Changing an antibody Fv residue by residue against a Paenibacillus transcriptional regulator

The target is a MarR family winged helix-turn-helix transcriptional regulator from Paenibacillus.

Target sequence: MAIDQEILEVSNMFRLLMKKASQDWNRGACKMNLTFPQFQILYSLNSRGSLKVSELADTLNLTSAAITGLTDKLCSQNYAERERATDDRRVVYVSITEEGVNAIDAVKETYRAMIERLFDQLSKEDIQHLRRIFAQMLVNIDN

Starting binder, an antibody Fv with each chain numbered sequentially from its first residue: VH: QVQLQQSGAELVKPGASVKLSCKASGYDFTRHGMNWVRQRPEQGLEWIGWIFPKNGKTQYNEKFKGKATLTTDTSSSTAYMQLSRLTSEDSAVYFCARQRARYVLDYWGQGTLVTVSA VL: DIVMTQSPATLSVTPGDRVSLSCRASQSISNVLHWYQQKSHESPRLLIKYASILVSGIPSRFSGSGSGSDFTLSINSVEPEDVGVYYCQNGKGGPSTFGAGTKLELK

Structure prediction before any mutation:
Amino acid sequence: MAIDQEILEVSNMFRLLMKKASQDWNRGACKMNLTFPQFQILYSLNSRGSLKVSELADTLNLTSAAITGLTDKLCSQNYAERERATDDRRVVYVSITEEGVNAIDAVKETYRAMIERLFDQLSKEDIQHLRRIFAQMLVNIDN
Amino acid sequence: QVQLQQSGAELVKPGASVKLSCKASGYDFTRHGMNWVRQRPEQGLEWIGWIFPKNGKTQYNEKFKGKATLTTDTSSSTAYMQLSRLTSEDSAVYFCARQRARYVLDYWGQGTLVTVSA
Amino acid sequence: DIVMTQSPATLSVTPGDRVSLSCRASQSISNVLHWYQQKSHESPRLLIKYASILVSGIPSRFSGSGSGSDFTLSINSVEPEDVGVYYCQNGKGGPSTFGAGTKLELK
Repeated sequence: MAIDQEILEVSNMFRLLMKKASQDWNRGACKMNLTFPQFQILYSLNSRGSLKVSELADTLNLTSAAITGLTDKLCSQNYAERERATDDRRVVYVSITEEGVNAIDAVKETYRAMIERLFDQLSKEDIQHLRRIFAQMLVNIDN
Repeated sequence: QVQLQQSGAELVKPGASVKLSCKASGYDFTRHGMNWVRQRPEQGLEWIGWIFPKNGKTQYNEKFKGKATLTTDTSSSTAYMQLSRLTSEDSAVYFCARQRARYVLDYWGQGTLVTVSA
Repeated sequence: DIVMTQSPATLSVTPGDRVSLSCRASQSISNVLHWYQQKSHESPRLLIKYASILVSGIPSRFSGSGSGSDFTLSINSVEPEDVGVYYCQNGKGGPSTFGAGTKLELK
């Protein structure tokens, strides 16, 4: 099946947008030494409480190995703790520390500023269209 | 093994101040918050506040602001709580407890009895 | 402040009974609920963290369940050494608060 040239162009724009957003995060949050995936982990732990590594993997759509690597760094920074379950040593829980809560509070402004810049010059109608379009794309990828 | 050794019982007069100590051993004192909890006679547990030794950051229960002051001495691995302007309502046992993530208090000191009497 | 309500205030049991102690938070605290046991003239002891995670060294007859605002501590076969007061604690945050306790006593 031939792929439409416009679809290819939008697909490439989407990839570039994600790459540039990641780079922008890294520049703005470097003083807390948090990557965006690490921020997402801490945010989930803050709102949902203690979570299994497998639950974090599902939430972020990453492998358990990737979550383990990300949480290794968070633990070394004292932003999170890991602990094996006493009744099943194969199960590992992750919990946010008070320093971790402070760290995500400190970078929330960076995130807010990034989002505001990303959507600058977009009308309310544009945003409503993006929400509709992204919702449909998410349904499509789950099928 | 983790141990929290608290200072001995105090008998004090109303209006006075007292400084309680909690000496930690068996772990890296700077990596865990130290919590303080009050238990008045035949009553439940009341959270007072915590201090994080590495940076001195504190959080207090609003009820105890102005009453309790938390400090640490990292060189001696000791946490302190000063209680000021004591009244008979401050007569209680005061516990220190080591904090893990999310206020998990996994090790407790033996408690210090403070008695305020005229 | 998040209010933690424990019930019943006192529970009289016979050794071997299965018992359940209730704790309700005034708003959702996810699974960030911890249980402590305090025997007479002793310091509190952590039993369960995050609603359901049994602490190392605690007998397997203890278990916890619940999330959100309703939580339960269960003892599947009470032993005489379980006499004491059981406290739940909000660990979600500021300030951390304790329930008033449930006293477990033998008939």

Everything said here about binding, from the structures to the outcomes, is computed rather than measured.

If we swap Lys57 in CDR-H2 for arginine, making VH K57R, does the binder hold onto the target any differently from the starting design?

Prediction: yes, it holds on better, and this candidate becomes the current lead. In the starting model, VH Lys57 only grazes the target's Asn102. The new Arg57 packs against Asn102 and forms a salt bridge with the target's Glu99, on the same helix. Both side chains are positively charged, so charge alone doesn't separate them; a likely reason is that the larger arginine makes fuller use of this acidic spot. Nearby, VH Asn55 also gains a hydrogen bond to Glu99, VH Tyr103 now packs on Glu98, and VH Arg31 bonds to the backbone of Cys75.

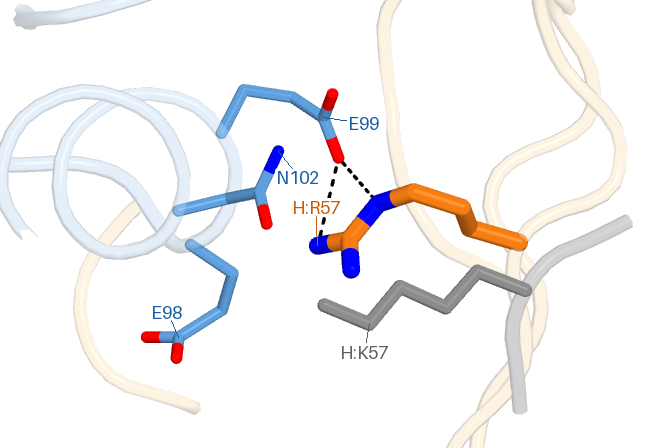
VH K57R in close-up, with the old side chain in gray, the new one in orange and the target's Glu98, Glu99 and Asn102 in blue. These views use one predicted model apiece and draw its polar contacts as dashes; a bond that most other predictions lack is treated as absent in the text.

Does the VL I53R variant, which puts arginine in place of isoleucine in CDR-L2, enhance binding to the target?

Prediction: yes, it enhances binding, and by a large margin over the current lead. The change is carried forward beside VH K57R. Before it, VL Ile53 has one contact, packing on the target's Tyr93. Arg53 keeps that packing and adds hydrogen bonds to Ser50, a target loop residue, through both its side chain and its backbone. The probable advantage is that arginine can offer hydrogen bonds where isoleucine's side chain has none to give. VH Arg102 also picks up hydrogen bonds to the target's Asn46 in this model, so the gain may not belong to position 53 alone.

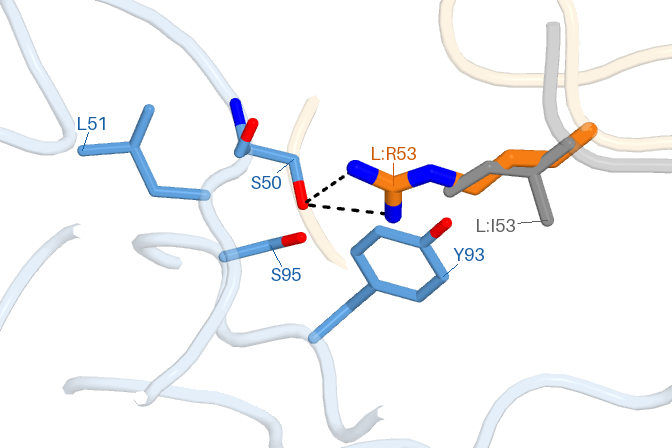
VL I53R in close-up, with the target's Ser50, Leu51, Tyr93 and Ser95.

Arginine is not the only polar choice at that position. Would VL R53T, a smaller and uncharged replacement, hurt how this binder sticks to the target?

Prediction: yes, it is expected to hurt badly, and the current lead keeps Arg53. Thr53 has no lasting contact with the target, so the hydrogen bonds to Ser50 and the packing on Tyr93 all disappear. Threonine can form hydrogen bonds too, which suggests that polarity is not enough here and that the side chain's size matters. Elsewhere, VL Tyr50 packs on the target's Ser95 and VL Lys92 bonds to the backbone of Ser47, but these gains don't make up for the loss.

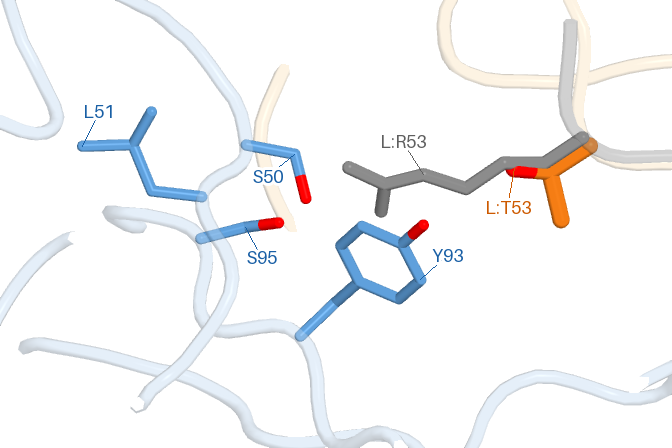
VL R53T in close-up, with the target's Ser50, Leu51, Tyr93 and Ser95.

Can VH R100N, which replaces a charged residue in CDR-H3 with a neutral one, be regarded as beneficial for engagement of the target?

Prediction: no, it is detrimental, and the candidate is set aside. In the current lead, VH Arg100 packs on the target's Glu81 and forms a salt bridge with it. Asn100 hardly reaches that residue. The simplest reading is that asparagine, with no charge, cannot replace the attraction between arginine and glutamate. Two hydrogen bonds to the target's backbone also go missing, from VH Arg31 to Cys75 and from VL Arg53 to Ser50, and they may share in the decline.

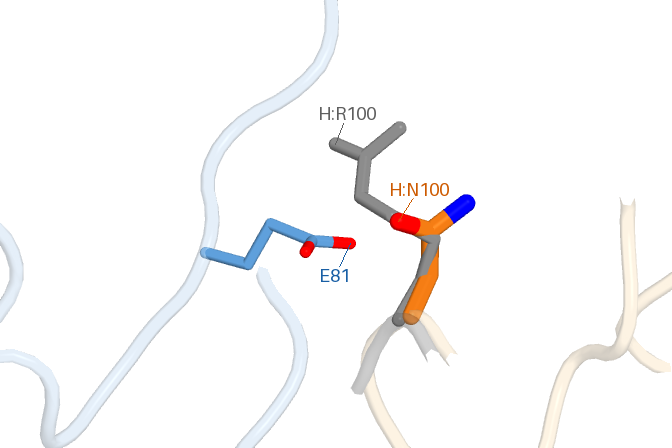
VH R100N in close-up, with the target's Glu81.

If we swap in VL Y50L, trading an aromatic residue of CDR-L2 for a smaller nonpolar one, does the binder hold onto the target any differently?

Prediction: yes, it loses hold, so Tyr50 stays in the current lead. VL Tyr50 packs on the target's Ser50 and hydrogen-bonds to Ser95, a strand residue. Leu50 still packs on Ser50 but cannot make the bond to Ser95. Leucine lacks both the aromatic ring and the hydroxyl, and this candidate alone can't say which one counts. VH Arg102 also loses its hydrogen bonds to the target's Asn46, and VL Ser30 no longer packs on Arg48.

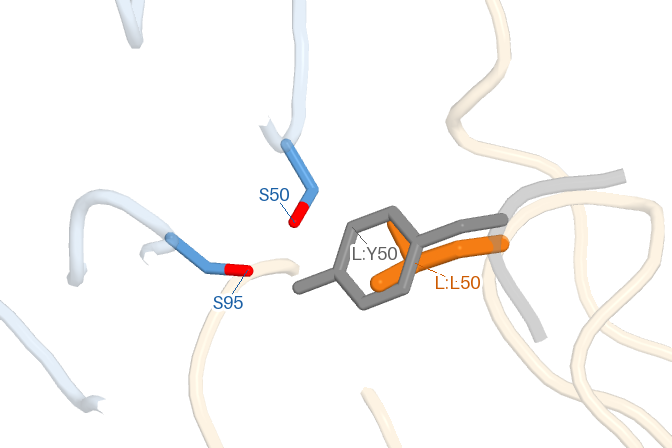
VL Y50L in close-up, with the target's Ser50 and Ser95.

The target has a glutamate, Glu83, near this position. Does the VL Y50R variant enhance binding of the binder to the target?

Prediction: no, it reduces binding, and by a wide margin against the current lead. Arg50 does form a salt bridge with Glu83, and it keeps a hydrogen bond to Ser95. What it gives up is the packing on the target's Ser50. Like leucine, arginine has no aromatic ring, and the missing ring is a plausible common cause of both declines. Glu83 already has a positively charged partner in VL Lys49, so a second one may add little. Contacts from VH Ala101, VH Arg102 and VL Asn31 are lost as well.

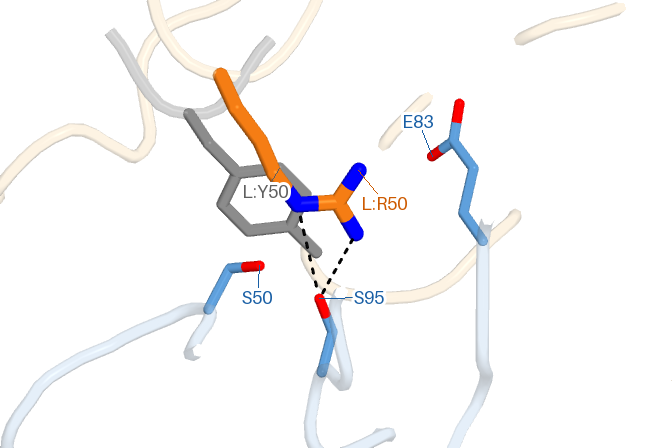
VL Y50R in close-up, with the target's Ser50, Glu83 and Ser95.

Would VL L54A, which trims a nonpolar side chain in CDR-L2, hurt how this binder sticks to the target?

Prediction: no, there is likely no real effect, and the current lead stands. VL Leu54 makes only marginal contact with the target's Thr86, and Ala54 does the same. A side chain that does so little can probably be shortened at no cost. The model also shows a new backbone hydrogen bond from VH Arg102 to the target's Glu98, with no visible benefit to the outcome.

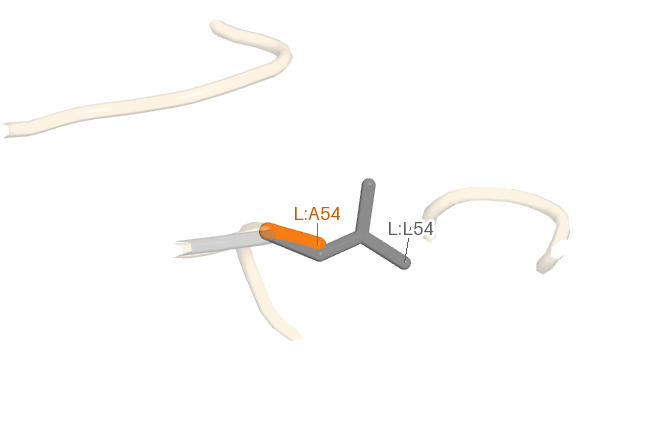
VL L54A in close-up, where no target residue is near enough to be drawn.

Back at VL position 50, phenylalanine keeps tyrosine's ring and drops its hydroxyl. Can VL Y50F be regarded as beneficial for engagement of the target?

Prediction: no, it is inconsequential, ranking about level with the current lead, which does not change. Phe50 packs on the target's Ser50 and Ser95, though the hydrogen bond to Ser95 is gone. Set beside the leucine and arginine variants, this suggests that the aromatic ring matters at this position and the hydroxyl does not. Hydrogen bonds from VH Arg102 to Asn46 and from VL Arg53 to the backbone of Ser50 are also absent, yet the prediction holds steady.

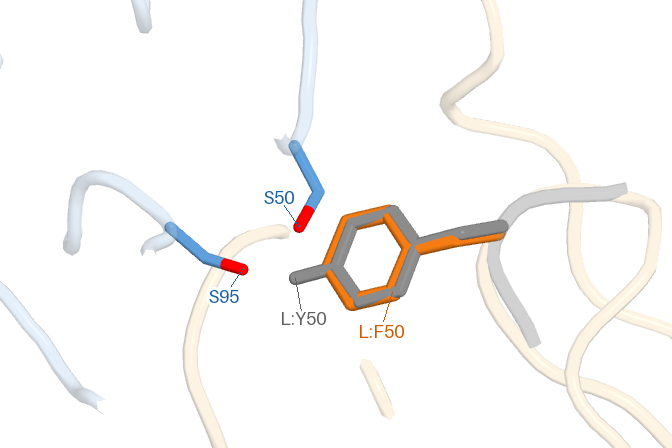
VL Y50F in close-up, with the target's Ser50 and Ser95.

If we swap in VH R31K, one positively charged residue for another in CDR-H1, does the binder hold onto the target any differently?

Prediction: not really; it comes out much the same as the current lead, which is kept. VH Arg31 hydrogen-bonds to the backbone of the target's Cys75 and to Asn78. Lys31 loses both bonds and only skims Asn78. Since the outcome hardly moves, those bonds probably contribute little to the predicted binding.

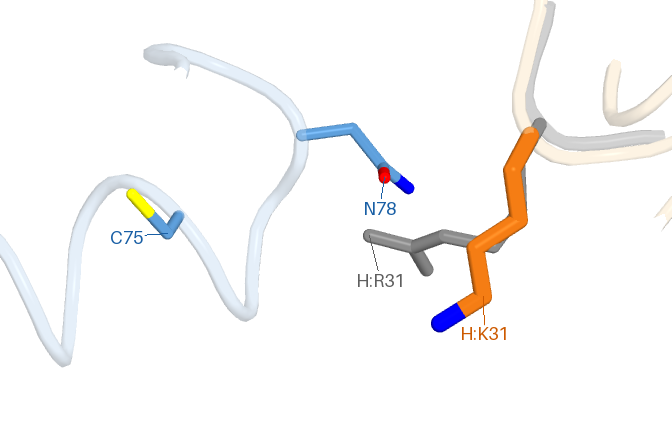
VH R31K in close-up, with the target's Cys75 and Asn78.

Does the VH N55T variant, a change between two uncharged polar residues in CDR-H2, enhance binding of the binder to the target?

Prediction: no, binding is unaltered, and the current lead remains. VH Asn55 has a hydrogen bond to the target's Glu99, while Thr55 has no stable contact. Glu99 still has VH Arg57 as its charged partner in the lead, which may be why the loss goes unnoticed.

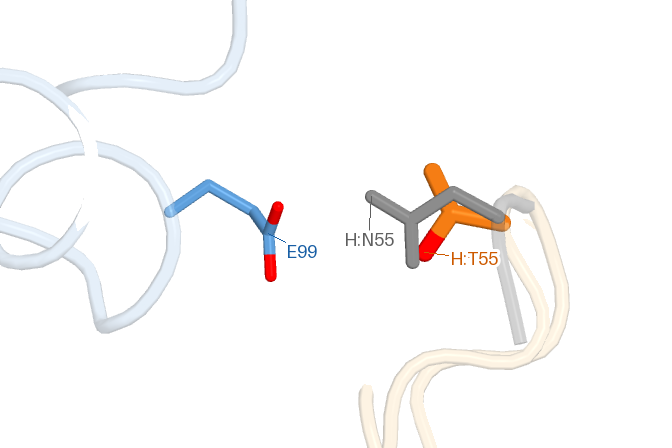
VH N55T in close-up, with the target's Glu99.

Would VH F52L, an aromatic residue of CDR-H2 exchanged for a smaller nonpolar one, hurt how this binder sticks to the target?

Prediction: no, likely no real effect, so the current lead carries on. VH Phe52 packs on the target's Asn78 and Glu99; Leu52 keeps only the contact with Glu99. Leucine is still nonpolar and fairly bulky, which seems to be enough here, unlike at VL position 50. Hydrogen bonds from VH Arg31 to Asn78 and from VH Arg102 to Asn46 are lost too, again without a clear penalty.

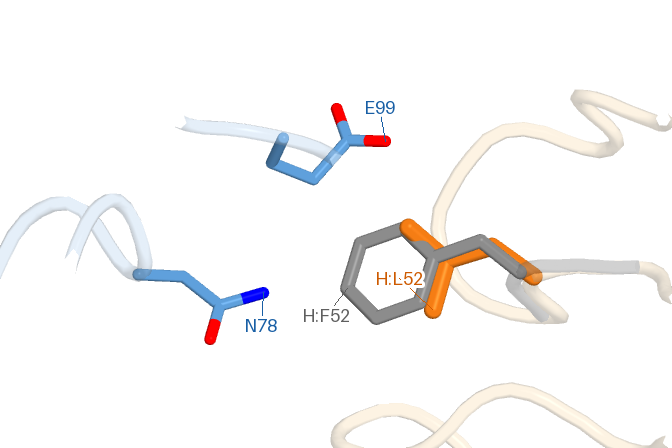
VH F52L in close-up, with the target's Asn78 and Glu99.

Can VH A101F, which puts a large aromatic side chain in place of a very small one in CDR-H3, be regarded as beneficial for engagement of the target?

Prediction: no, it is detrimental, and severely so; Ala101 stays in the current lead. VH Ala101 packs among the target's Glu81, Ser95 and Thr97, and its backbone hydrogen-bonds to Glu81. With Phe101, the model no longer places the binder with confidence, so its new contacts can't be read. A reasonable inference is that the spot has no room for so large a side chain.

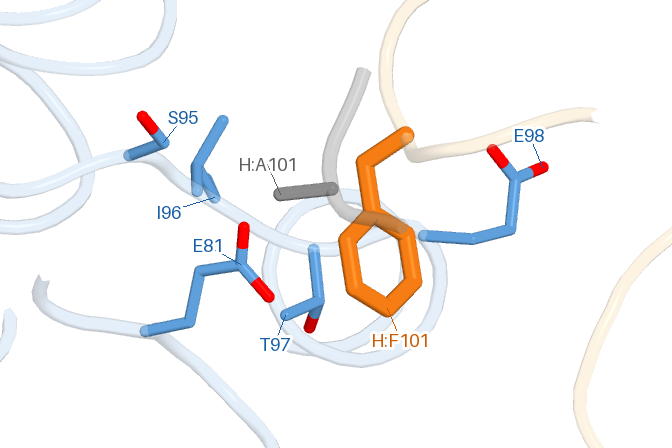
VH A101F in close-up, with the target's Glu81, Ser95, Ile96, Thr97 and Glu98.

If we swap in VH R31H, an aromatic and less strongly basic residue, does the binder hold onto the target any differently?

Prediction: not really; it is about the same as the current lead, which is retained. His31 loses the hydrogen bonds that VH Arg31 makes to the target's Cys75 backbone and Asn78, leaving a faint contact with Asn78. This matches the lysine result and points the same way: the arginine's bonds look dispensable.

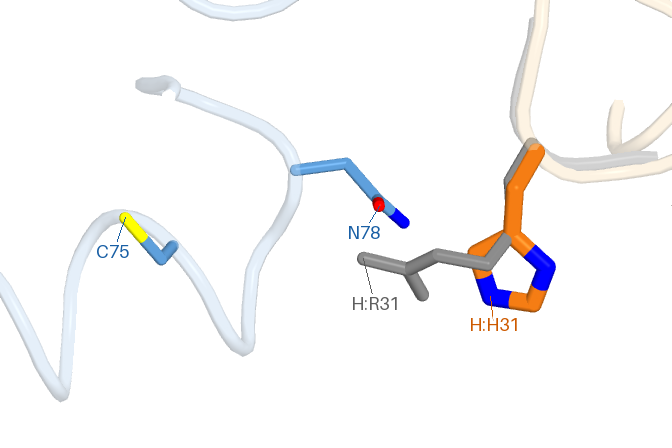
VH R31H in close-up, with the target's Cys75 and Asn78.

Serine goes further, removing both the bulk and the charge. Does the VH R31S variant enhance binding of the binder to the target?

Prediction: no, binding is unaltered, and the current lead holds its place. Ser31 makes no steady contact with the target at all, and VH Arg102 loses its hydrogen bond to the side chain of Asn46. With lysine, histidine and serine all ranking close to arginine, this position appears to need neither charge nor size.

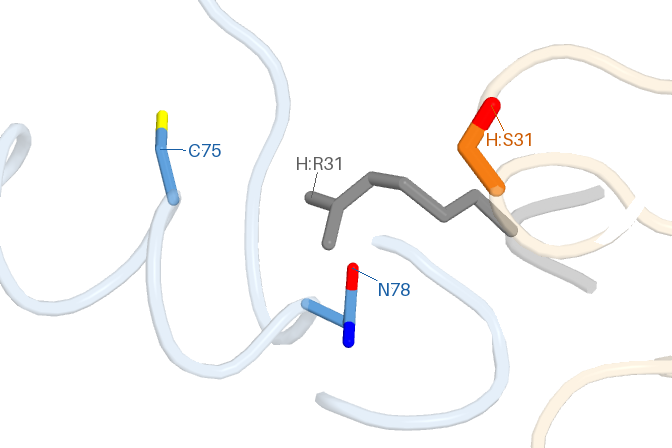
VH R31S in close-up, with the target's Cys75 and Asn78.

Would VH Y103F, which removes a hydroxyl in CDR-H3 and leaves the ring, hurt how this binder sticks to the target?

Prediction: no, likely no real effect, and the current lead is unchanged. Tyr103 packs on the target's Glu98, and so does Phe103. The hydroxyl had no contact of its own in the lead, so losing it probably costs little. VH Arg102 again drops its bond to the Asn46 side chain, with no clear consequence.

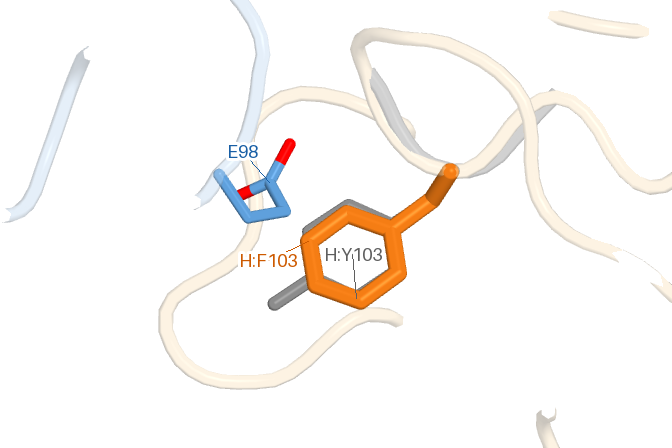
VH Y103F in close-up, with the target's Glu98.

The best design overall is therefore VH K57R + VL I53R, predicted to bind far better than the starting design, through an interface modelled with moderate confidence: VH: QVQLQQSGAELVKPGASVKLSCKASGYDFTRHGMNWVRQRPEQGLEWIGWIFPKNGRTQYNEKFKGKATLTTDTSSSTAYMQLSRLTSEDSAVYFCARQRARYVLDYWGQGTLVTVSA VL: DIVMTQSPATLSVTPGDRVSLSCRASQSISNVLHWYQQKSHESPRLLIKYASRLVSGIPSRFSGSGSGSDFTLSINSVEPEDVGVYYCQNGKGGPSTFGAGTKLELK

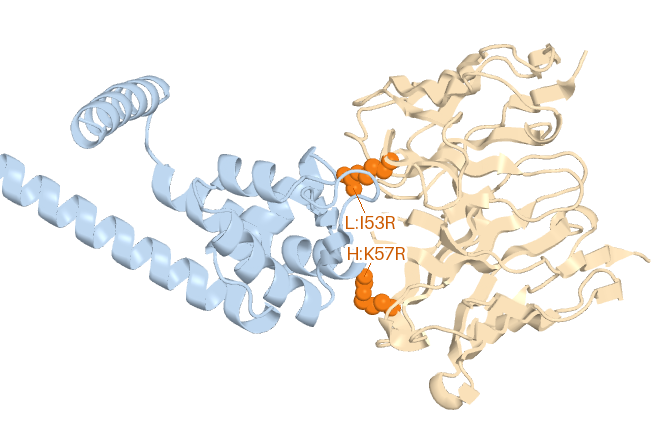
The whole final complex, with the target in pale blue, the binder in pale orange and the side chains that differ from the start as orange spheres.

What does this target want from a binder? The predictions favor positive charge placed opposite particular glutamates: arginine at VH 57 for Glu99 and arginine at VH 100 for Glu81. They also favor arginine at VL 53, where it reaches Ser50 and Tyr93; both isoleucine and threonine fare far worse there. VL 50 calls for an aromatic side chain, and tyrosine and phenylalanine serve about equally well. VH 101 should stay small, since phenylalanine upsets the whole predicted arrangement.

Some changes are best avoided: neutralizing VH Arg100, shortening VL Arg53, or giving up the ring at VL 50, even to gain a salt bridge. Positive charge helps in certain places, not everywhere.

Other positions look forgiving. VH 31, 52, 55 and 103 and VL 54 each accept the replacements tried, although several of those lose visible contacts. The hydrogen bonds from VH Arg102 to Asn46 also come and go without tracking the outcome, so a single bond in a model is weak evidence by itself. VL Lys49, which pairs with Glu83, was never varied, and its importance remains open.